A binder at this site on bacterial riboflavin synthase faces a problem of mixed chemistry. A helical stretch exposes proline, leucine and alanine side chains, while glutamates, a lysine, glutamines and backbone groups lie close by. Covering nonpolar surface is generally favorable, but polar groups buried along with it need partners to replace the water they lose.

Target sequence: MFTGIIEEMGIVKRIVPLNEAIDLTVQCQQTRQGMKLGDSVAVDGVCLTVTSLDTDSFTALVSAETLRKTTLGERKVGDRVNLEAPVTLATKLSGHLVQGHVDGTATVERVVPEGESQMWYFRLSSDLVRYLVPKGSVAVDGISLTVVDVWNEGFSVAIIPKTLALTTLQFRKVGDRVNIETDIIGKYVYHYMNADKSAGLAS

Starting nanobody (VHH): QVQLVESGGGLVRTGGSLRLSCAASGSSFNFLLVKWYRQAPGLQREWIATIFLSGTTNYASSVEGRFTGSRENEETVYLYLNNLEPEDTAVYYCEVMIGYNRPDYWGQGTQVTVSS

In silico complex, binder last:
Amino acid sequence: MFTGIIEEMGIVKRIVPLNEAIDLTVQCQQTRQGMKLGDSVAVDGVCLTVTSLDTDSFTALVSAETLRKTTLGERKVGDRVNLEAPVTLATKLSGHLVQGHVDGTATVERVVPEGESQMWYFRLSSDLVRYLVPKGSVAVDGISLTVVDVWNEGFSVAIIPKTLALTTLQFRKVGDRVNIETDIIGKYVYHYMNADKSAGLAS
Amino acid sequence: QVQLVESGGGLVRTGGSLRLSCAASGSSFNFLLVKWYRQAPGLQREWIATIFLSGTTNYASSVEGRFTGSRENEETVYLYLNNLEPEDTAVYYCEVMIGYNRPDYWGQGTQVTVSS
Repeated sequence: MFTGIIEEMGIVKRIVPLNEAIDLTVQCQQTRQGMKLGDSVAVDGVCLTVTSLDTDSFTALVSAETLRKTTLGERKVGDRVNLEAPVTLATKLSGHLVQGHVDGTATVERVVPEGESQMWYFRLSSDLVRYLVPKGSVAVDGISLTVVDVWNEGFSVAIIPKTLALTTLQFRKVGDRVNIETDIIGKYVYHYMNADKSAGLAS
Repeated sequence: QVQLVESGGGLVRTGGSLRLSCAASGSSFNFLLVKWYRQAPGLQREWIATIFLSGTTNYASSVEGRFTGSRENEETVYLYLNNLEPEDTAVYYCEVMIGYNRPDYWGQGTQVTVSS
């Protein structure tokens, strides 16, 4: 369980193929401190389990399914990734409840400066957009962001300079893919609202 | 402690150019985020530019097209002031972020004066 508040950007140090999976080694400083084997860690919003440790890095296995469903299959040595350790009882919930279970990817469609901030526009399939609402939360590459506008195949967010500076978003360009996890609350609300409606659609 | 030093200010005629720089004194730090502000006499401090680690730069509408921010490296940032007008006369400041959950650091400012 995570908050979507990025603690550090790590650097991909090594990628070792293992059949259809990979061992992913990430160099980091803050996130590495206190990390133990078997701990969870979010990497670009993907919850991974730590399988080995070095002084300044950790390694986790990335399954074939995760490589297909997320941007982790696109990572190369030297890439930066957003890192977050799991919540504790003392963790401030400054973002929202993020499981680290990426639902799919979106594409950066447009970035528009607005004063010190930026408005970011993402293309996202309608089967994920249905879980989004204006002023609701969404995790983008593991970053908790507030939805501004929603339309059939996309959504927008306003990004303040601090969020951009502390996350991998500053390196994303139009056309780049990002990981999306929709708010678990949105999934449950949609599910229950449509349980009644689906009875009328079965024909 | 980290002390930032802005430099490159001075007196210049209308239409002239200057290059401001922002660097840390006495220590080497990676600037995660650099913001430039200016303050004219009797006015509030005005944000004018933001420079990210990636090199991406945002500008206030008042200076867009005339000012250019750039990052030479992780420790040095420039602000190029072109086509200066008397309204650009101010003390120019940089503010930097050097770490997660660390306070921002400010410089003492550098005076820019544009004469007609």

Numbering is sequential along each chain and follows no antibody scheme. All structures and binding outcomes here are computed predictions, not measurements.

At the start, the binder's Leu33 and Phe52 cover target Pro161 and Ala165, and its Leu53 and Ser54 hydrogen-bond to target Gln170. Binder Lys35 forms a salt bridge with target Glu116, while binder Met97 and Tyr100 meet target Leu166. Each mutant is built on and compared with the reference, the best design so far.

## Mutant 1

What does p.Ser54Gly, in the binder's CDR2, do to binding?

Result: Predicted affinity is far lower, and the mutation is dropped. Ser54 hydrogen-bonds to target Gln170 through both its backbone and its hydroxyl, and rests against target Phe171. The glycine mutant cannot be placed reliably on the target. Losing the hydroxyl and loosening the loop may both contribute.

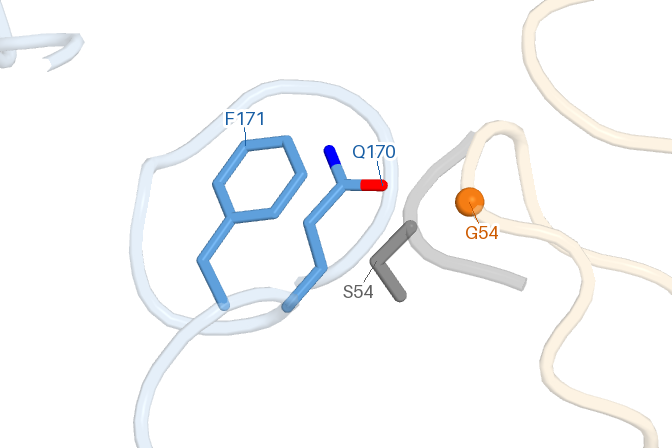
Binder p.Ser54Gly, with the old residue in gray, the new one in orange, and target Gln170 and Phe171 in blue. The close-ups each come from a single predicted structure, whose polar contacts are dashed; only those that persist from model to model count as bonds in the text.

## Mutant 2

Does shortening a CDR3 side chain with p.Ile98Val matter?

Result: Computed binding is about the same, and Ile98 stays. Neither residue makes lasting contact with the target, so the missing carbon probably has little bearing on the interface.

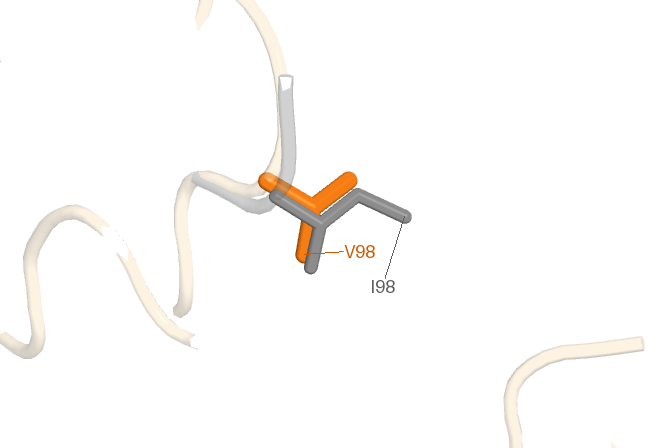
Binder p.Ile98Val, with no target residue near enough to draw.

## Mutant 3

What follows when p.Thr56Val swaps a hydroxyl for a methyl in CDR2?

Result: Predicted affinity is essentially unchanged, so the reference keeps threonine. Thr56 only grazes target Gln118 and Gln170, and valine grazes Gln170 alone. Such marginal contact seems to accommodate either chemistry.

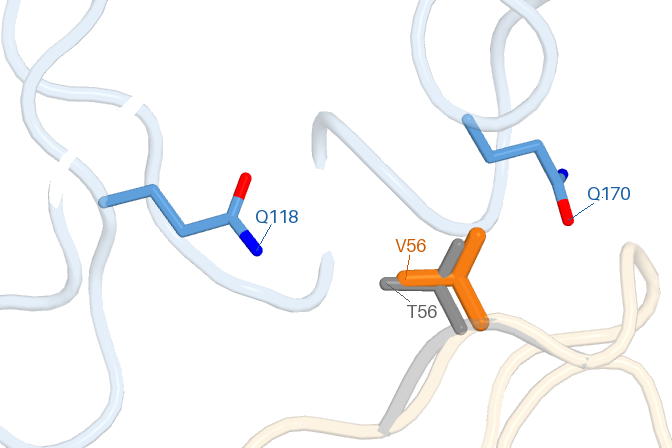
Binder p.Thr56Val beside target Gln118 and Gln170.

## Mutant 4

How does the design respond to p.Leu33Gln in CDR1?

Result: Computed binding goes down sharply, and Leu33 is retained. Leucine lies against target Pro161 and Ala165, whereas the mutant has no dependable bound arrangement. Those target side chains offer an amide no hydrogen bonds, so burying glutamine there is probably costly.

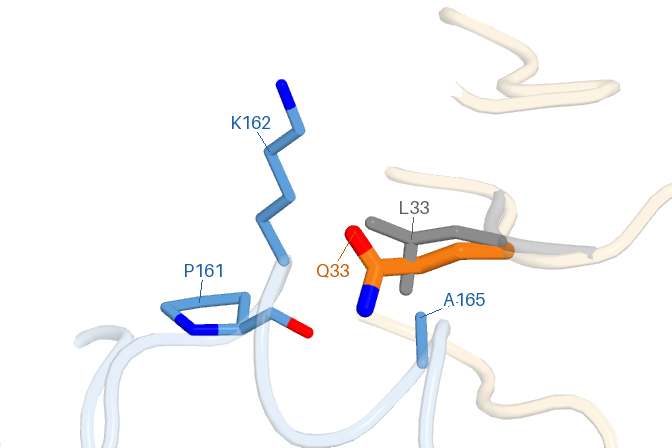
Binder p.Leu33Gln laid onto the reference pose, with target Pro161, Lys162 and Ala165.

## Mutant 5

What is the effect of p.Tyr100Lys, which trades a CDR3 ring for a flexible, charged chain?

Result: Predicted affinity is higher, and this mutant becomes the reference. Tyrosine contacts target Glu7, Glu8 and Leu166 and hydrogen-bonds to the backbones of Met9 and Leu166. Lysine keeps the Leu166 contact and bonds instead to the backbone of target Ile6. Elsewhere, binder Lys35 gains contact with target Pro161. Lysine plausibly suits this spot because its carbon chain can lie on leucine while its amine reaches a carbonyl in an acidic neighborhood.

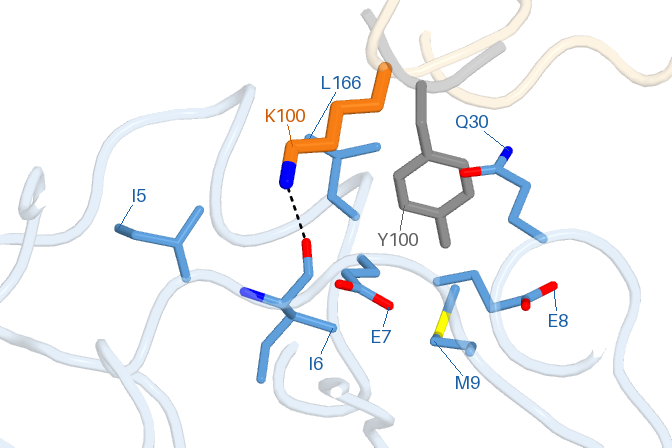
Binder p.Tyr100Lys among target Ile6, Glu7, Glu8, Met9 and Leu166.

## Mutant 6

What happens when p.Leu33Ser in CDR1 accompanies p.Ser54Arg in CDR2?

Result: Computed binding goes far down, and neither mutation is kept. No trustworthy pose emerges. Serine would cover less of target Pro161 and Ala165 than leucine does, and arginine lacks the hydroxyl that bonds to target Gln170. Either change, or both, could be responsible.

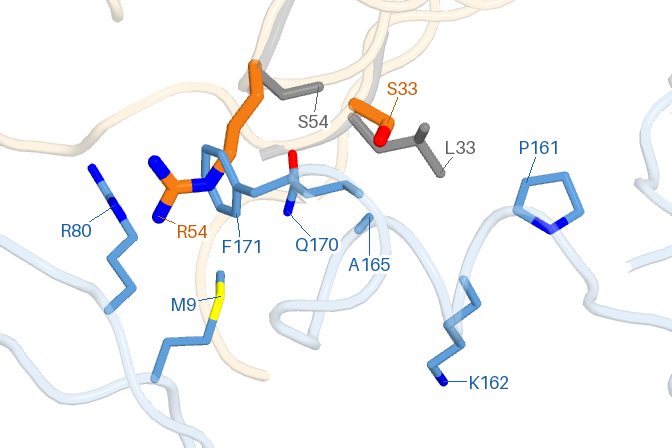
Binder p.Leu33Ser and p.Ser54Arg laid onto the reference pose, near target Arg80, Pro161, Ala165, Gln170 and Phe171.

## Mutant 7

How does a negative charge in CDR1, from p.Leu32Glu, affect the design?

Result: Predicted affinity is much lower, leaving the reference as it is. Leu32 only brushes target Ala165 and Leu166, yet with glutamate the binder's placement becomes uncertain. A charge beside these nonpolar residues may be unfavorable, though such light contact hardly explains so large a loss.

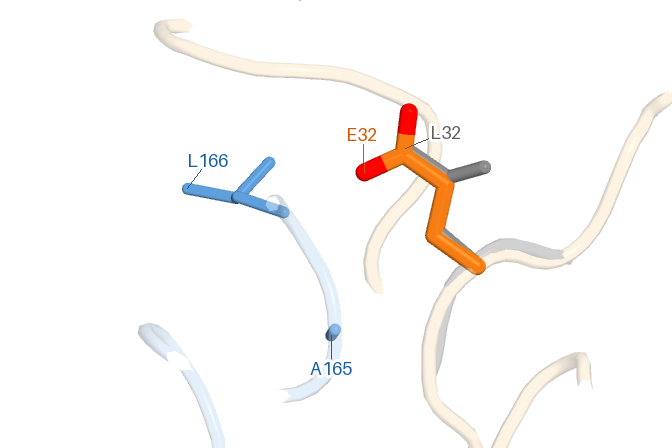
Binder p.Leu32Glu laid onto the reference pose, beside target Ala165 and Leu166.

## Mutant 8

What about the opposite charge, p.Leu32Arg?

Result: Computed binding again goes down steeply, and arginine is discarded. Leucine's light contact gives way to a poorly defined complex. Since both charges do badly, the sign of the charge is unlikely to be the cause.

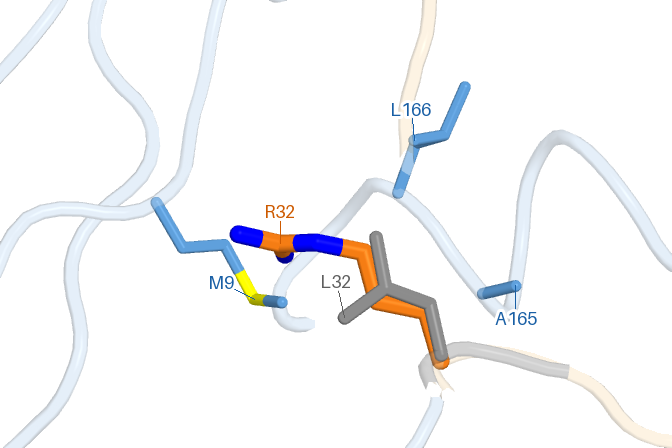
Binder p.Leu32Arg laid onto the reference pose, with target Met9, Ala165 and Leu166.

## Mutant 9

How does an uncharged aromatic residue fare there, in p.Leu32Tyr?

Result: Predicted affinity is far lower, so Leu32 remains. This mutant also lacks a reliable pose, so charge cannot be the whole explanation. Leucine's shape may help organize the binder's own loops, but its slight contacts with the target leave the matter open.

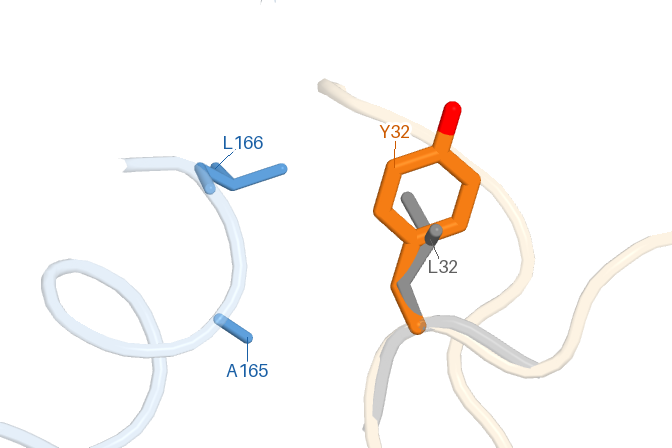
Binder p.Leu32Tyr next to target Ala165 and Leu166.

## Mutant 10

What does the larger side chain of p.Leu33Trp do in CDR1?

Result: Computed binding holds roughly level, and the reference stands. Tryptophan covers target Pro161 and Ala165 as leucine does and also reaches Lys162, but binder Lys35 loses its contact with Pro161. The position evidently has room for a large hydrophobic group, and the gain and loss may cancel.

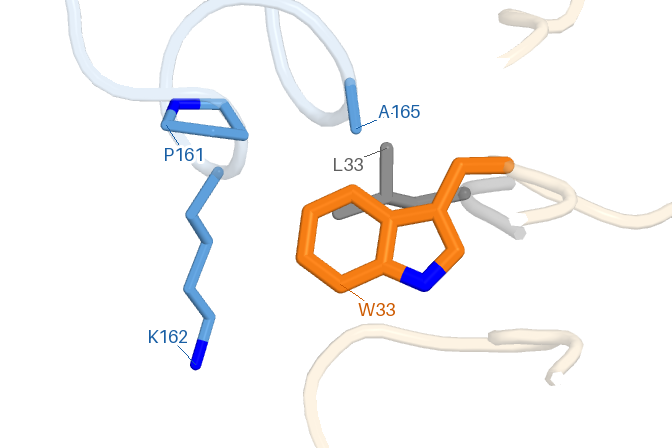
Binder p.Leu33Trp with target Pro161, Lys162 and Ala165.

## Mutant 11

What comes of pairing p.Phe52Tyr in CDR2 with p.Met97Leu in CDR3?

Result: Computed binding goes up, and both mutations join Lys100 in the reference. Tyr52 sits on target Pro161, Leu164 and Ala165 just as phenylalanine does, and Leu97 retains methionine's contacts with target Lys162 and Leu166. These unchanged partners do not explain the gain. An added hydroxyl or a less flexible side chain might help, but neither mutation can be credited alone.

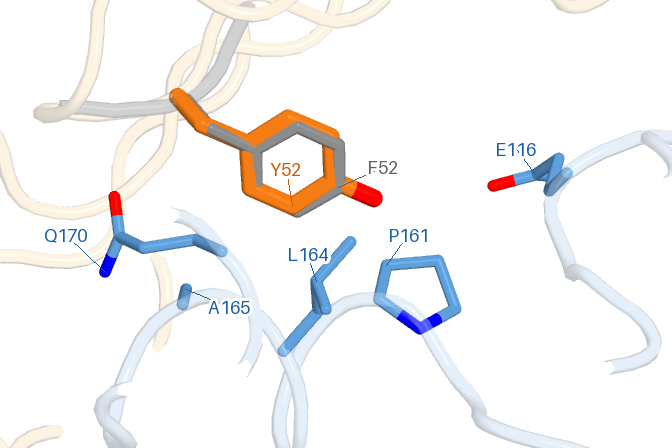
Binder p.Phe52Tyr with target Glu116, Pro161, Leu164, Ala165 and Gln170.

## Mutant 12

How do p.Leu33Gln in CDR1 and p.Tyr52Arg in CDR2 act together?

Result: Predicted affinity is much lower, and the pair is set aside. Both residues covering target Pro161 and Ala165 become strongly polar, and no convincing complex is predicted. Glutamine alone causes a large loss in mutant 4, so arginine's share is unknown.

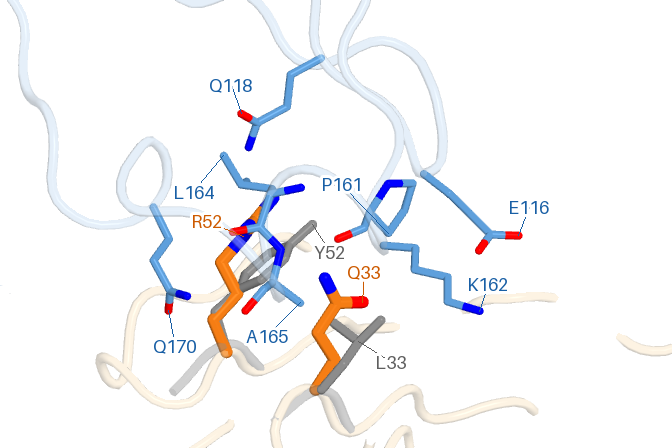
Binder p.Leu33Gln and p.Tyr52Arg laid onto the reference pose, around target Glu116, Pro161, Leu164 and Ala165.

## Mutant 13

What happens when p.Gly99Glu adds a side chain to CDR3?

Result: There is a large fall in computed binding, and Gly99 stays. Glycine has no persistent target contact and the mutant has no settled pose, so contacts offer no explanation. The loop may need backbone angles that glycine adopts easily, perhaps to position the neighboring Lys100.

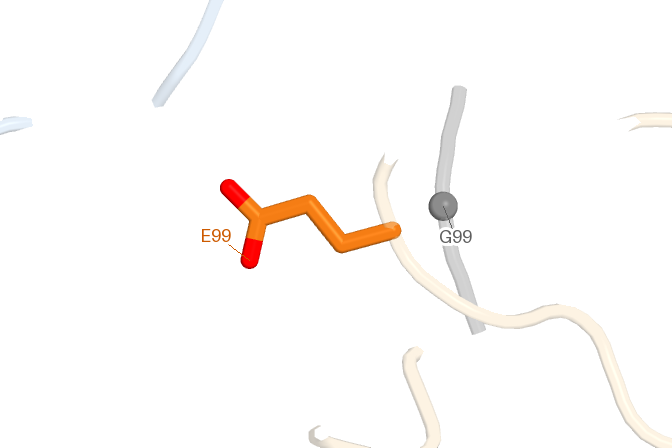
Binder p.Gly99Glu laid onto the reference pose, with no target residue close enough to show.

## Mutant 14

What do the adjacent CDR2 mutations p.Leu53Met and p.Ser54Arg produce?

Result: Predicted affinity is far lower, and neither is carried forward. Both original residues hydrogen-bond to target Gln170, while the mutant's position on the target is unresolved. Leu53 bonds through its backbone, which methionine could also do, so losing Ser54 is the likelier cause, although this pair does not isolate it.

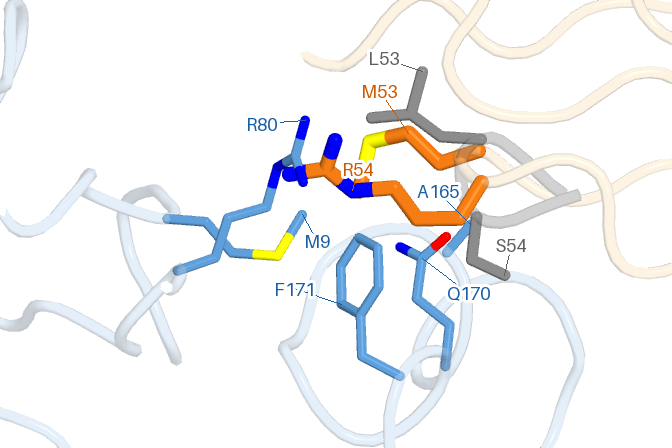
Binder p.Leu53Met and p.Ser54Arg laid onto the reference pose, near target Arg80, Gln170 and Phe171.

## Mutant 15

How does an unbranched side chain in CDR1, from p.Leu33Met, compare?

Result: Predicted affinity is higher, making this the new reference. Methionine touches the same target residues as leucine, Pro161 and Ala165. Its flexible, nonpolar chain may fit them more closely, though the contacts alone do not show why it is preferred.

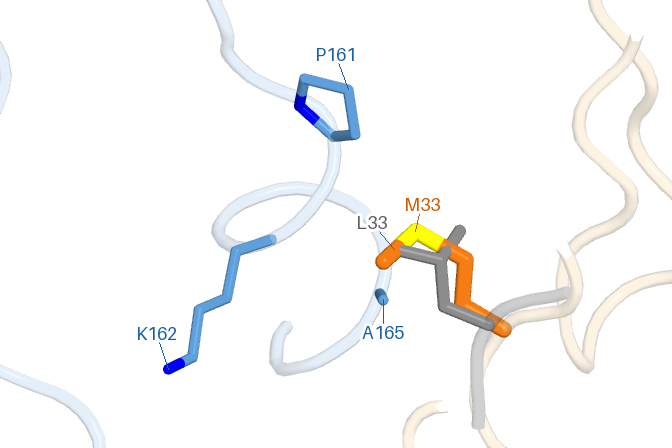
Binder p.Leu33Met beside target Pro161, Lys162 and Ala165.

## Mutant 16

What is the combined effect of p.Met33Gly in CDR1 and p.Tyr52Phe in CDR2?

Result: Computed binding goes down greatly, so Met33 and Tyr52 stay. Glycine gives up methionine's hold on target Pro161 and Ala165, while Phe52 keeps tyrosine's partners. The binder shifts: its Asn58 and Lys100 lose hydrogen bonds to the backbones of target Glu116 and Ile6, respectively, and its Leu97 leaves target Leu166. Because earlier references tolerate Phe52, the gap left by glycine is the more probable cause, though it is not tested alone.

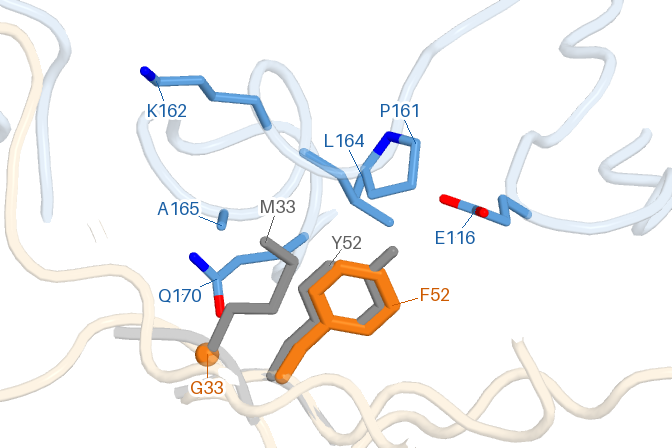
Binder p.Met33Gly and p.Tyr52Phe with target Glu116, Pro161, Leu164 and Ala165.

## What the target asks of a binder

The best design overall is mutant 15, which carries p.Leu33Met, p.Phe52Tyr, p.Met97Leu and p.Tyr100Lys. Its predicted affinity is far higher than that of the starting design, and its interface is modelled with confidence.

Final sequence: QVQLVESGGGLVRTGGSLRLSCAASGSSFNFLMVKWYRQAPGLQREWIATIYLSGTTNYASSVEGRFTGSRENEETVYLYLNNLEPEDTAVYYCEVLIGKNRPDYWGQGTQVTVSS

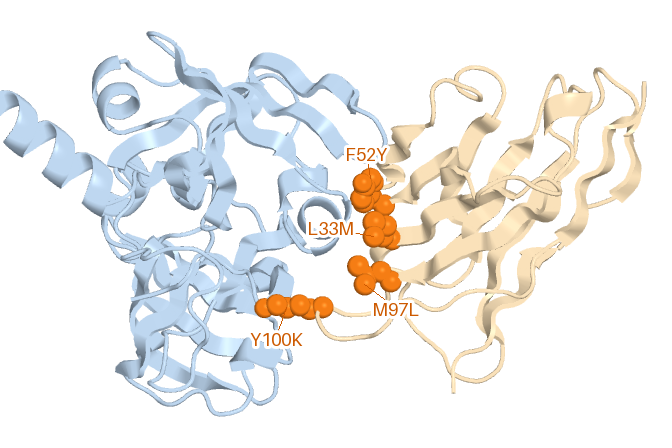
The whole final complex, with the target in pale blue, the binder in pale orange and the side chains that differ from the start as orange spheres.

The predictions favor a hydrophobic cover over target Pro161, Leu164 and Ala165. At binder position 33, methionine does best, with leucine and tryptophan tolerated. An aromatic residue at 52 completes the cover, and a nonpolar one at 97 meets target Leu166; tyrosine and leucine are favored there as a pair.

Around this center, the favored design supplies polar partners. Binder Ser54 hydrogen-bonds to target Gln170, joined by the Leu53 backbone and by Thr56, which was replaceable in the starting design. Binder Lys35 pairs with target Glu116, while binder Trp47 lies against target Gly115 and Glu116 and binder Asn58 bonds to their backbones. At binder position 100, lysine is preferred to tyrosine, reaching the backbone of target Ile6 while resting on Leu166.

The predictions argue against a polar residue at binder position 33, and probably a tiny one, and against giving up Ser54. They also favor keeping the binder's Leu32 and Gly99: despite little or no target contact, every replacement tried there sharply lowers computed binding.